Designing a nanobody against a 4-oxalocrotonate tautomerase-like protein

A glutamate juts from a helix of the target, with charged neighbours on one side and a stretch of small and nonpolar side chains on the other. The target is a 4-oxalocrotonate tautomerase-like domain-containing protein from Alphaproteobacteria, and the binder is a nanobody. All structures and binding effects described here come from computation, not from experiment.

Target sequence: MPLISINYASQRRSPSLKKDIAETVTALTARILGKDPKVTAVIVAEADPANWFAGGASLAEQGLASYWIDVHVTEGTNTKDEKAAYLTAVFAAMTELIGPLHHETYLHVDEVKADAYGFGGLSQERRYIAARLDVPLQRGAA

Starting nanobody: QVQLVESGGGLVQAEGSLRLSCLVSGDTFDDSSSGWYRQAPGKQREFVARIGFLGRLDYADSVRGRFTISKDNSKKTLYLQMGSLQPEDTAVYYCRLLDYAIYWGQGTQVTVSS

Predicted starting complex, target first:
Amino acid sequence: MPLISINYASQRRSPSLKKDIAETVTALTARILGKDPKVTAVIVAEADPANWFAGGASLAEQGLASYWIDVHVTEGTNTKDEKAAYLTAVFAAMTELIGPLHHETYLHVDEVKADAYGFGGLSQERRYIAARLDVPLQRGAA
Amino acid sequence: QVQLVESGGGLVQAEGSLRLSCLVSGDTFDDSSSGWYRQAPGKQREFVARIGFLGRLDYADSVRGRFTISKDNSKKTLYLQMGSLQPEDTAVYYCRLLDYAIYWGQGTQVTVSS
Repeated sequence: MPLISINYASQRRSPSLKKDIAETVTALTARILGKDPKVTAVIVAEADPANWFAGGASLAEQGLASYWIDVHVTEGTNTKDEKAAYLTAVFAAMTELIGPLHHETYLHVDEVKADAYGFGGLSQERRYIAARLDVPLQRGAA
Repeated sequence: QVQLVESGGGLVQAEGSLRLSCLVSGDTFDDSSSGWYRQAPGKQREFVARIGFLGRLDYADSVRGRFTISKDNSKKTLYLQMGSLQPEDTAVYYCRLLDYAIYWGQGTQVTVSS
């Protein structure tokens, strides 16, 4: 299911910030992209805003925050409207969590082919086929 | 629209107890993540407690063992039972709801006298 890498830089200092980010992004991934939070993995990394450059200056100099988020999902499981709503919702939520964002703030919904993506040692394609065989076998057991 | 209204704040002596309530009006409460944050004067707003999307309870270390978060889906109400209150718990307490966006209440003042 989804693998999410979150890199962010913020002027704010809070012991709970990484946990709040992980909870928030997991929730939006469930609500908007329809992904099961029980099988969603999130990695959150903080970068120093003095080392993050956007528009030719550091975020520290500009007094701004930013993020770079990669969300890996299986190809064909989300519509473009869902992805557009997700981008907007994450931007709004992260603004609340880490403060005003630089325009060069990026989220990628990386759609990966089912045979090239997996978790728990099994490809998404294998999981899809196993589910399809159970459904046809149950209906065809005459 | 989602609206959150906190109540139950007030003045209490150290070692006392309070129960905060947050009434949620709007479409969805049952499937949302909900929690409490607080802000003391001159400080950043900080996390207190949360019931996550999976129903997991999470607490800030400073309140673990003293505060209990719960909710009643039929009443659309989130609760924070605060026990063994100390002057350091003095703050405005905010209810927060997360579904398709982050929603905040207006806050309720809790003051703990020594």

Residues are numbered sequentially along each chain, without an antibody numbering scheme. The glutamate is the target's Glu23, and it begins with a hydrogen bond to the binder's Ser33. The binder's Tyr37 and Arg50 engage the target's Asp20, while the binder's CDR3 loop lies over the target's Thr24, Ala27, Arg31 and a second helix. Each step mutates the template, meaning the best design so far, and is judged against it.

Q: What happens when the binder's Gly52, in CDR2, is changed to Leu?

A: Predicted affinity decreases sharply, and the starting design remains the template. Gly52 only grazes the target's Glu23, and the leucine variant has no reliable pose. Glycine fits tight spaces and unusual backbone turns, so leucine may crowd the glutamate or distort the loop.

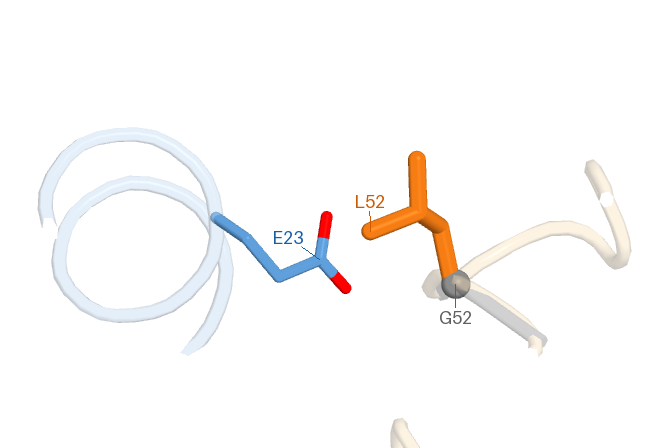
Gly52 to Leu on the template's pose beside the target's Glu23, with the old residue gray, the new one orange and target residues blue. Each close-up shows one of several predicted models, with close polar atoms joined by dashes; the text goes by what most predictions agree on, which may be fewer bonds.

Q: How does Asp99 to Glu, in CDR3, fare?

A: The modelled interaction gets much weaker, so the mutation is dropped. Asp99 brushes the target's Leu28 and Arg31. Glutamate keeps the charge and adds one carbon, yet the binder can no longer be placed with confidence. Such faint contacts do not explain a loss this large.

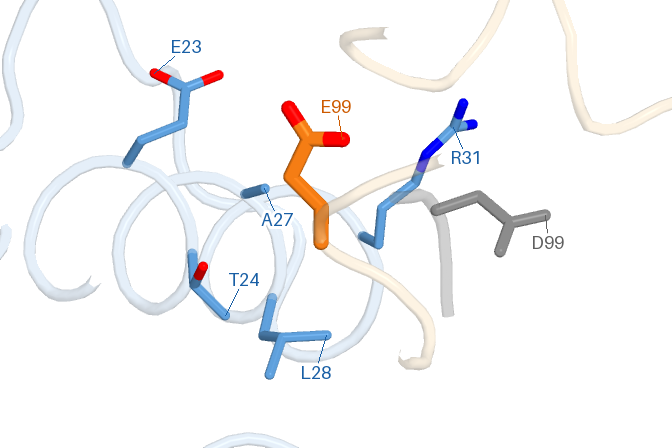
Asp99 to Glu on the template's pose, with the target's Glu23, Thr24, Ala27, Leu28 and Arg31.

Q: What comes of pairing Phe53 to Thr in CDR2 with Asp99 to Ser in CDR3?

A: The pair is predicted to strengthen binding, and both mutations enter the template. Phe53 rests on the target's Ala27, whereas Thr53 hydrogen-bonds to the target's Glu23 through both backbone and side chain and lies against its Pro37. Ser99 only skims the target's Ala27, Leu28 and Arg31, and the binder's Ile102 gains contact with the target's Thr24. A hydroxyl is a natural partner for a carboxylate, but credit cannot be divided between mutations made together.

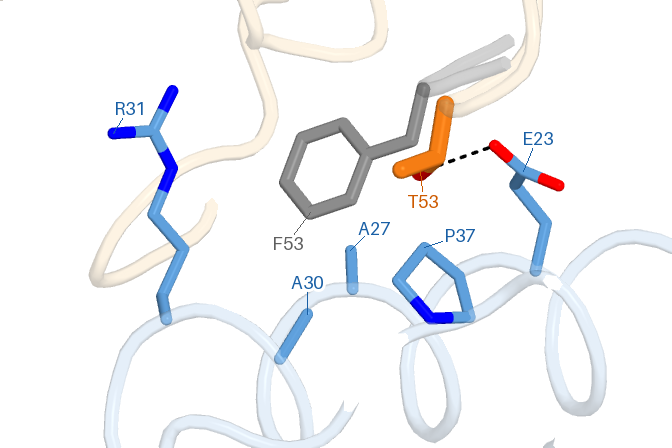
Phe53 to Thr, with the target's Glu23, Ala27, Ala30, Arg31 and Pro37.

Q: What does Ser33 to Arg do in CDR1?

A: It is predicted to diminish binding greatly and is not kept. Ser33 hydrogen-bonds to the target's Glu23. Arginine could in principle make a salt bridge there, but no dependable pose emerges. A complementary charge probably helps little if the side chain has no room.

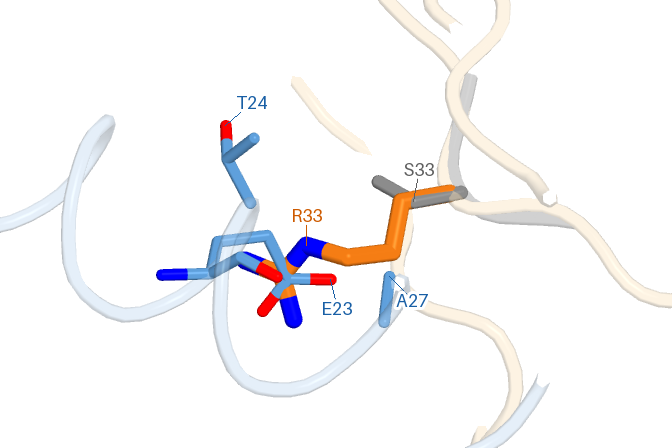
Ser33 to Arg on the template's pose, near the target's Glu23, Thr24 and Ala27.

Q: And Leu98 to Arg together with Ser99 to His, both in CDR3?

A: This variant is far inferior by the score, and the template stands. Leu98 sits against the target's Glu23, Thr24 and Ala27, with Ser99 lightly touching nearby. After mutation, the pose is uncertain. Burying a charge at 98 or adding a ring at 99 could each be responsible.

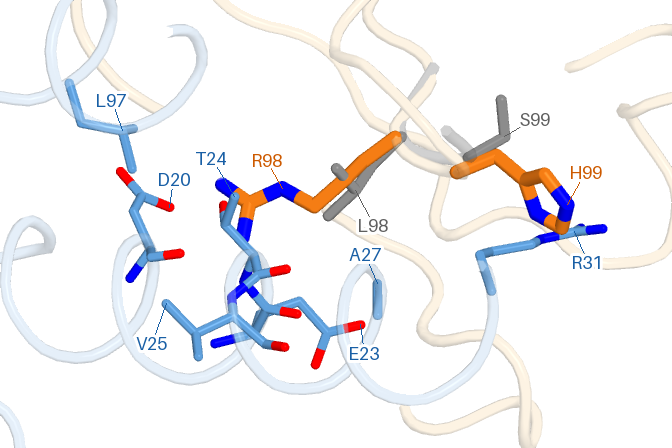
Leu98 to Arg and Ser99 to His on the template's pose, with target residues including Glu23, Thr24, Ala27 and Arg31.

Q: Where does Asp58 to Phe, in CDR2, lead?

A: To a large decrease in predicted affinity, so aspartate stays. Asp58 lies against the target's Lys19 and forms a salt bridge with it. A phenyl ring cannot reproduce that pairing of charges, which may be why the variant finds no convincing pose.

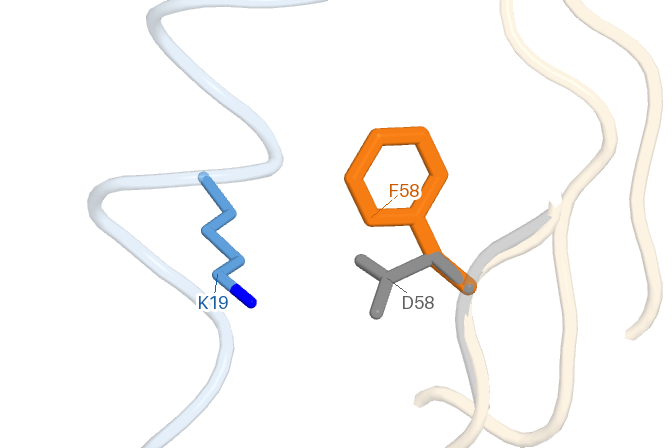
Asp58 to Phe on the template's pose, beside the target's Lys19.

Q: What if CDR3 takes both Leu98 to Ala and Tyr100 to Trp?

A: Binding is predicted to weaken greatly, and neither mutation is retained. Leu98 covers the target's Glu23, Thr24 and Ala27, and Tyr100 leans on its Arg31. The variant cannot be reliably positioned. Alanine may leave a hollow and tryptophan may be too broad, but this step does not separate the two.

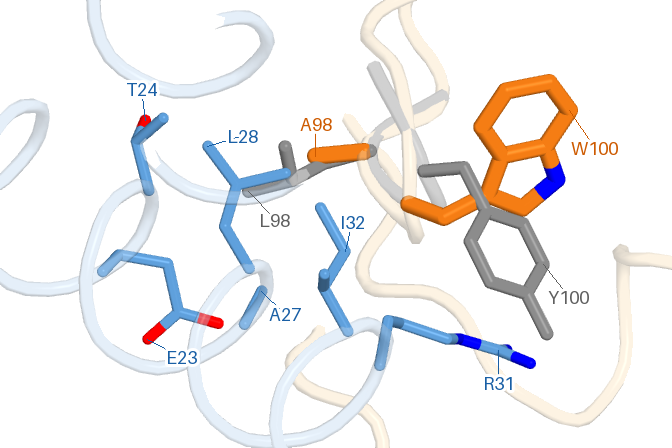
Leu98 to Ala and Tyr100 to Trp on the template's pose, with target residues including Thr24, Ala27, Arg31 and Ile32.

Q: What is the effect of Leu54 to Thr in CDR2?

A: The modelled interaction gets stronger, and Thr54 joins the template. Both side chains lie against Pro37 and Lys38 in a target loop. Elsewhere, the binder's Thr53 picks up the target's Ala27, and the binder's Ile102 trades the target's Thr24 for its Glu96. A smaller, more polar residue may suit the loop beside a lysine, though the unchanged local partners leave the cause open.

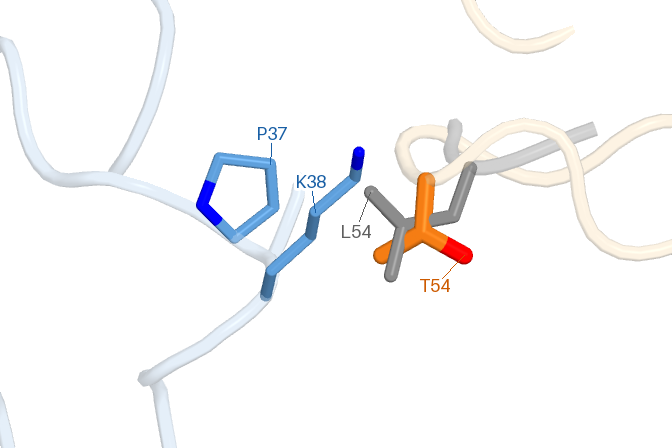
Leu54 to Thr, against the target's Pro37 and Lys38.

Q: What follows from Ser33 to Ala?

A: Predicted affinity decreases steeply, and serine is retained. The hydrogen bond to the target's Glu23 disappears, Ala33 makes no lasting contact, and the binder shifts position. Since alanine is serine without its hydroxyl, that one group appears to help fix the pose.

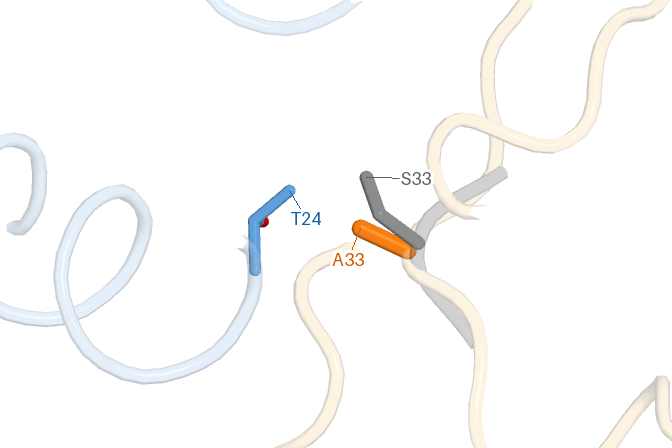
Ser33 to Ala, with the old binder laid onto the new pose, near the target's Thr24.

Q: How about Ser33 to His?

A: Histidine is predicted to weaken binding severely, leaving the template unchanged. It can donate a hydrogen bond, as serine does to the target's Glu23, but the variant has no trustworthy pose. With the arginine and alanine results, this suggests that the position needs both a donor and small size.

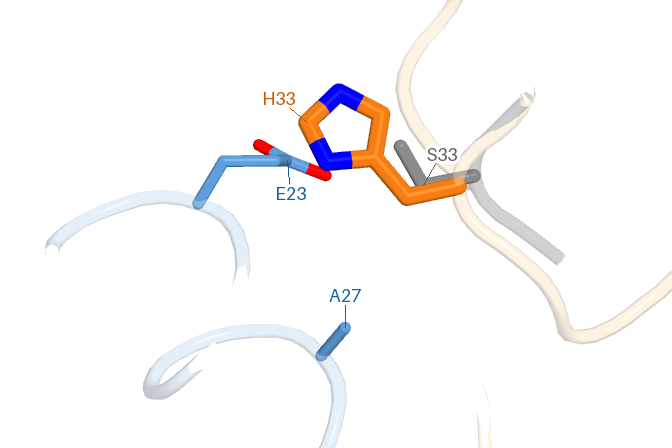
Ser33 to His on the template's pose, near the target's Glu23 and Ala27.

Q: How does the binder respond to Thr53 to Trp?

A: The modelled interaction gets far weaker, so threonine stays. Thr53 makes two hydrogen bonds to the target's Glu23 and nestles against its Ala27 and Pro37. With tryptophan, the pose becomes doubtful. The large indole probably fits poorly between helix and loop, and it removes the hydroxyl as well.

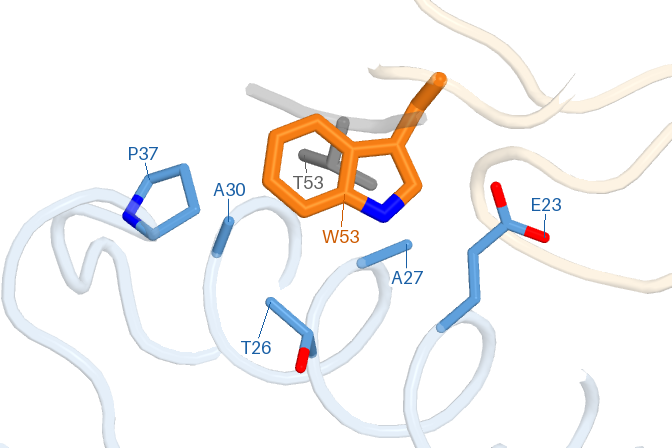
Thr53 to Trp, with the target's Glu23, Thr26, Ala27, Ala30 and Pro37.

Q: What does Leu98 to Phe bring?

A: A design much inferior by the score, which is set aside. Leucine fits against the target's Glu23, Thr24 and Ala27, while phenylalanine yields no settled pose. Both are hydrophobic, so the likely difficulty is the size and rigidity of the ring.

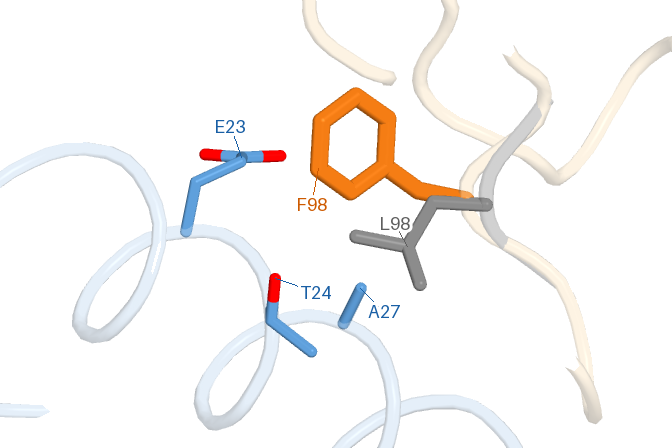
Leu98 to Phe on the template's pose, facing the target's Glu23, Thr24 and Ala27.

Q: What happens with Asp30 to Leu in CDR1?

A: Predicted affinity is about the same, and the template keeps Asp30. The aspartate just reaches the target's Arg31, and leucine has no persistent target contact. The binder's Ser99 gains a hydrogen bond to that arginine, and its Ile102 regains the target's Thr24, with no net benefit. Position 30 seems peripheral.

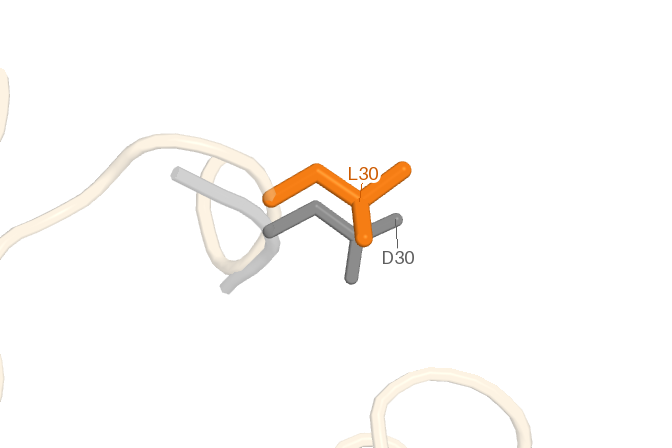
Asp30 to Leu, with no target residue close enough to be drawn.

Q: What is the result of Asp58 to Ser?

A: The mutation is predicted to diminish binding markedly and is discarded. The salt bridge to the target's Lys19 is lost, as is any reliable pose. Small, polar serine and bulky phenylalanine both fare badly here, which points to the negative charge as the useful feature.

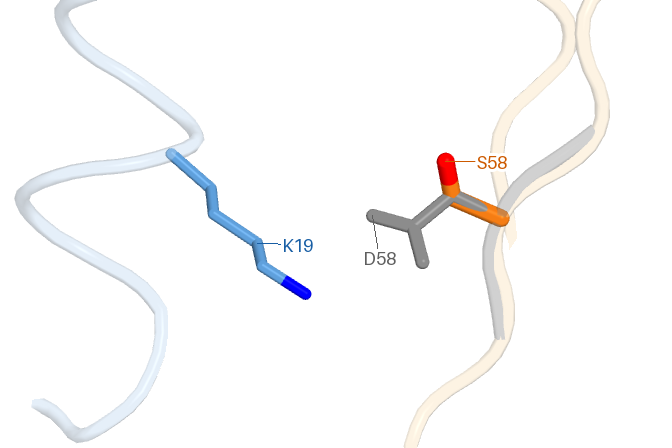
Asp58 to Ser on the template's pose, beside the target's Lys19.

Q: And Ser33 to Ile in CDR1 combined with Arg96 to Gly in CDR3?

A: Predicted affinity decreases heavily, and neither is carried forward. In the template, Ser33 bonds to the target's Glu23, while the binder's Arg96 only brushes the target's Thr24 and Leu97. The variant's placement is uncertain. Losing the serine could be enough, given its other replacements, so little can be concluded about Arg96.

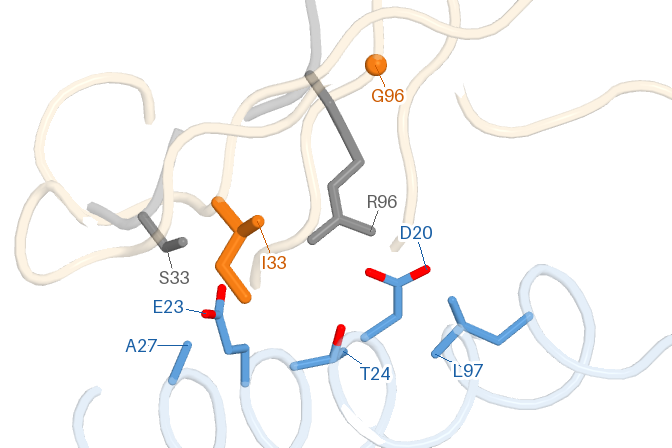
Ser33 to Ile and Arg96 to Gly, with the target's Asp20, Glu23, Thr24, Ala27 and Leu97.

Q: What does Tyr100 to Leu change?

A: The modelled interaction is essentially level, and tyrosine stays in the template. Tyr100 rests on the target's Arg31 and Ile32, whereas leucine lightly touches those two and the target's Leu28 and Ala89. The target's Arg31 gains a salt bridge from the binder's Asp27 and a hydrogen bond from its Ser99, and the binder's Ile102 reaches the target's Thr24. These contacts may offset the loss of the ring.

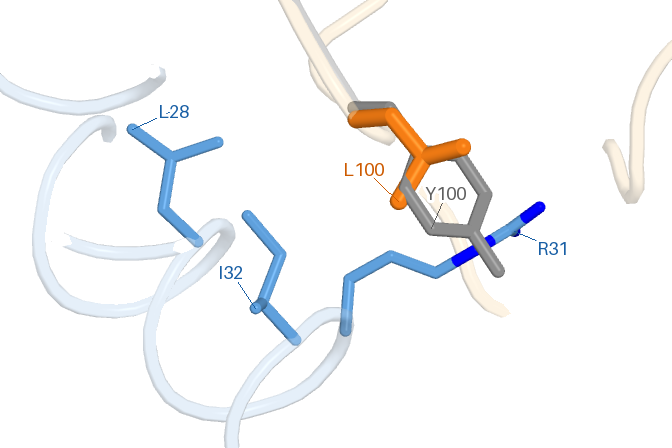
Tyr100 to Leu, with the target's Leu28, Arg31 and Ile32.

Q: How does Ile102 to Tyr, in CDR3, turn out?

A: It is predicted to weaken binding substantially, so isoleucine remains. Ile102 sits on the target's second helix, at Ala93 and Glu96. Tyrosine gives no credible pose, perhaps because its long ring runs into a surface that the compact isoleucine already reaches.

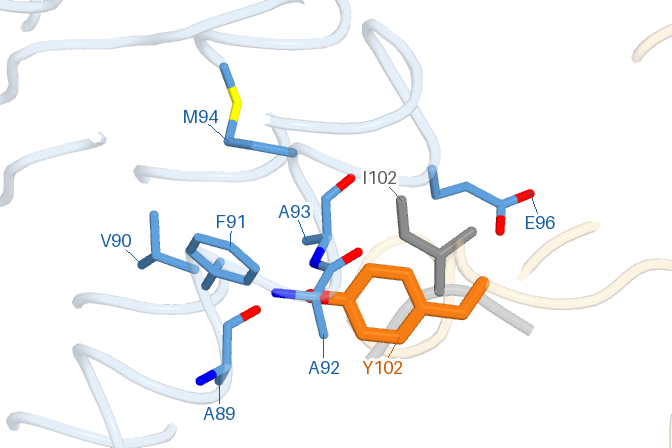
Ile102 to Tyr on the template's pose, with target residues including Ala89, Ala93 and Glu96.

Q: What comes of Leu98 to Ile?

A: The mutation is predicted to boost binding and becomes part of the template. Leucine contacts the target's Glu23, Thr24 and Ala27, while isoleucine contacts its Thr24, Ala27 and Leu28. The binder's Ile102 also recovers the target's Thr24. Branching closer to the backbone appears to move the same nonpolar bulk away from a charged residue and toward a hydrophobic one.

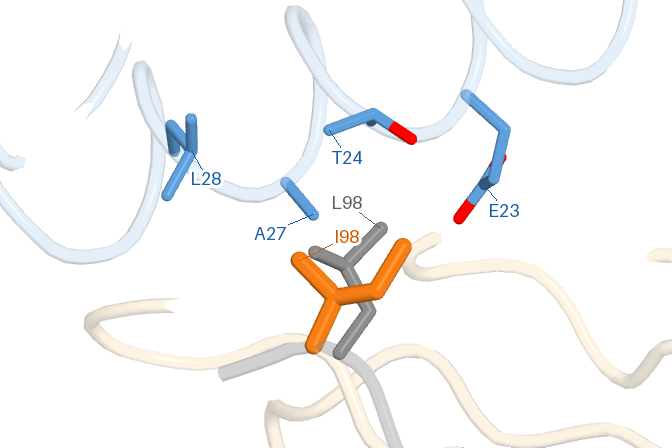
Leu98 to Ile, with the target's Glu23, Thr24, Ala27 and Leu28.

That template is the best design overall. It carries Phe53 to Thr, Leu54 to Thr, Leu98 to Ile and Asp99 to Ser, has a confidently modelled interface, and is far superior to the start by the score.

Final nanobody: QVQLVESGGGLVQAEGSLRLSCLVSGDTFDDSSSGWYRQAPGKQREFVARIGTTGRLDYADSVRGRFTISKDNSKKTLYLQMGSLQPEDTAVYYCRLISYAIYWGQGTQVTVSS

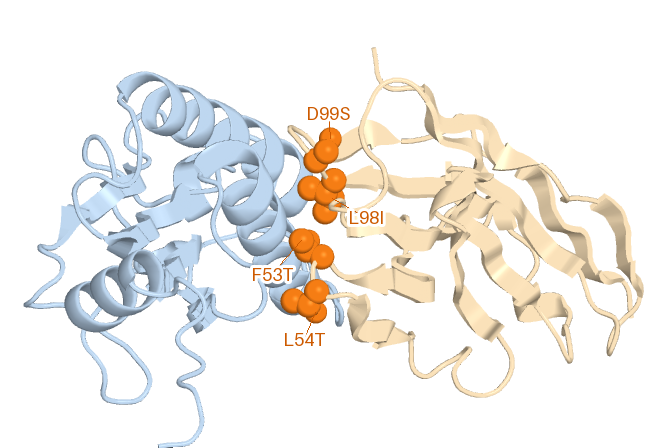
The whole final complex, with the target pale blue, the binder pale orange and the side chains that differ from the start as orange spheres.

What does this target want from a binder? The predictions favor small hydroxyl side chains around its Glu23, supplied by the binder's Ser33 and Thr53, with glycine kept at 52 and threonine at 54 against the target's loop. They favor compact, branched hydrophobic residues on the helices: Ile98 on the target's Thr24, Ala27 and Leu28, and Ile102 on its Thr24, Ala93, Glu96 and Leu97. Aspartate is preferred at binder position 58, although its salt bridge to the target's Lys19 is not among the final model's main contacts.

The binder's Tyr37 and Arg50 hold the target's Asp20, its Asp27 and Ser32 engage the target's Arg31, and its Phe47 and Trp104 meet the target's Ser16 and Glu96 respectively, but none of these is tested by mutation. Binder positions 30 and 100 both tolerate leucine. The predictions argue against removing the hydroxyl at 33 or the charge at 58, against glutamate at 99, and against bulkier side chains at 33, 52, 53, 98 and 102.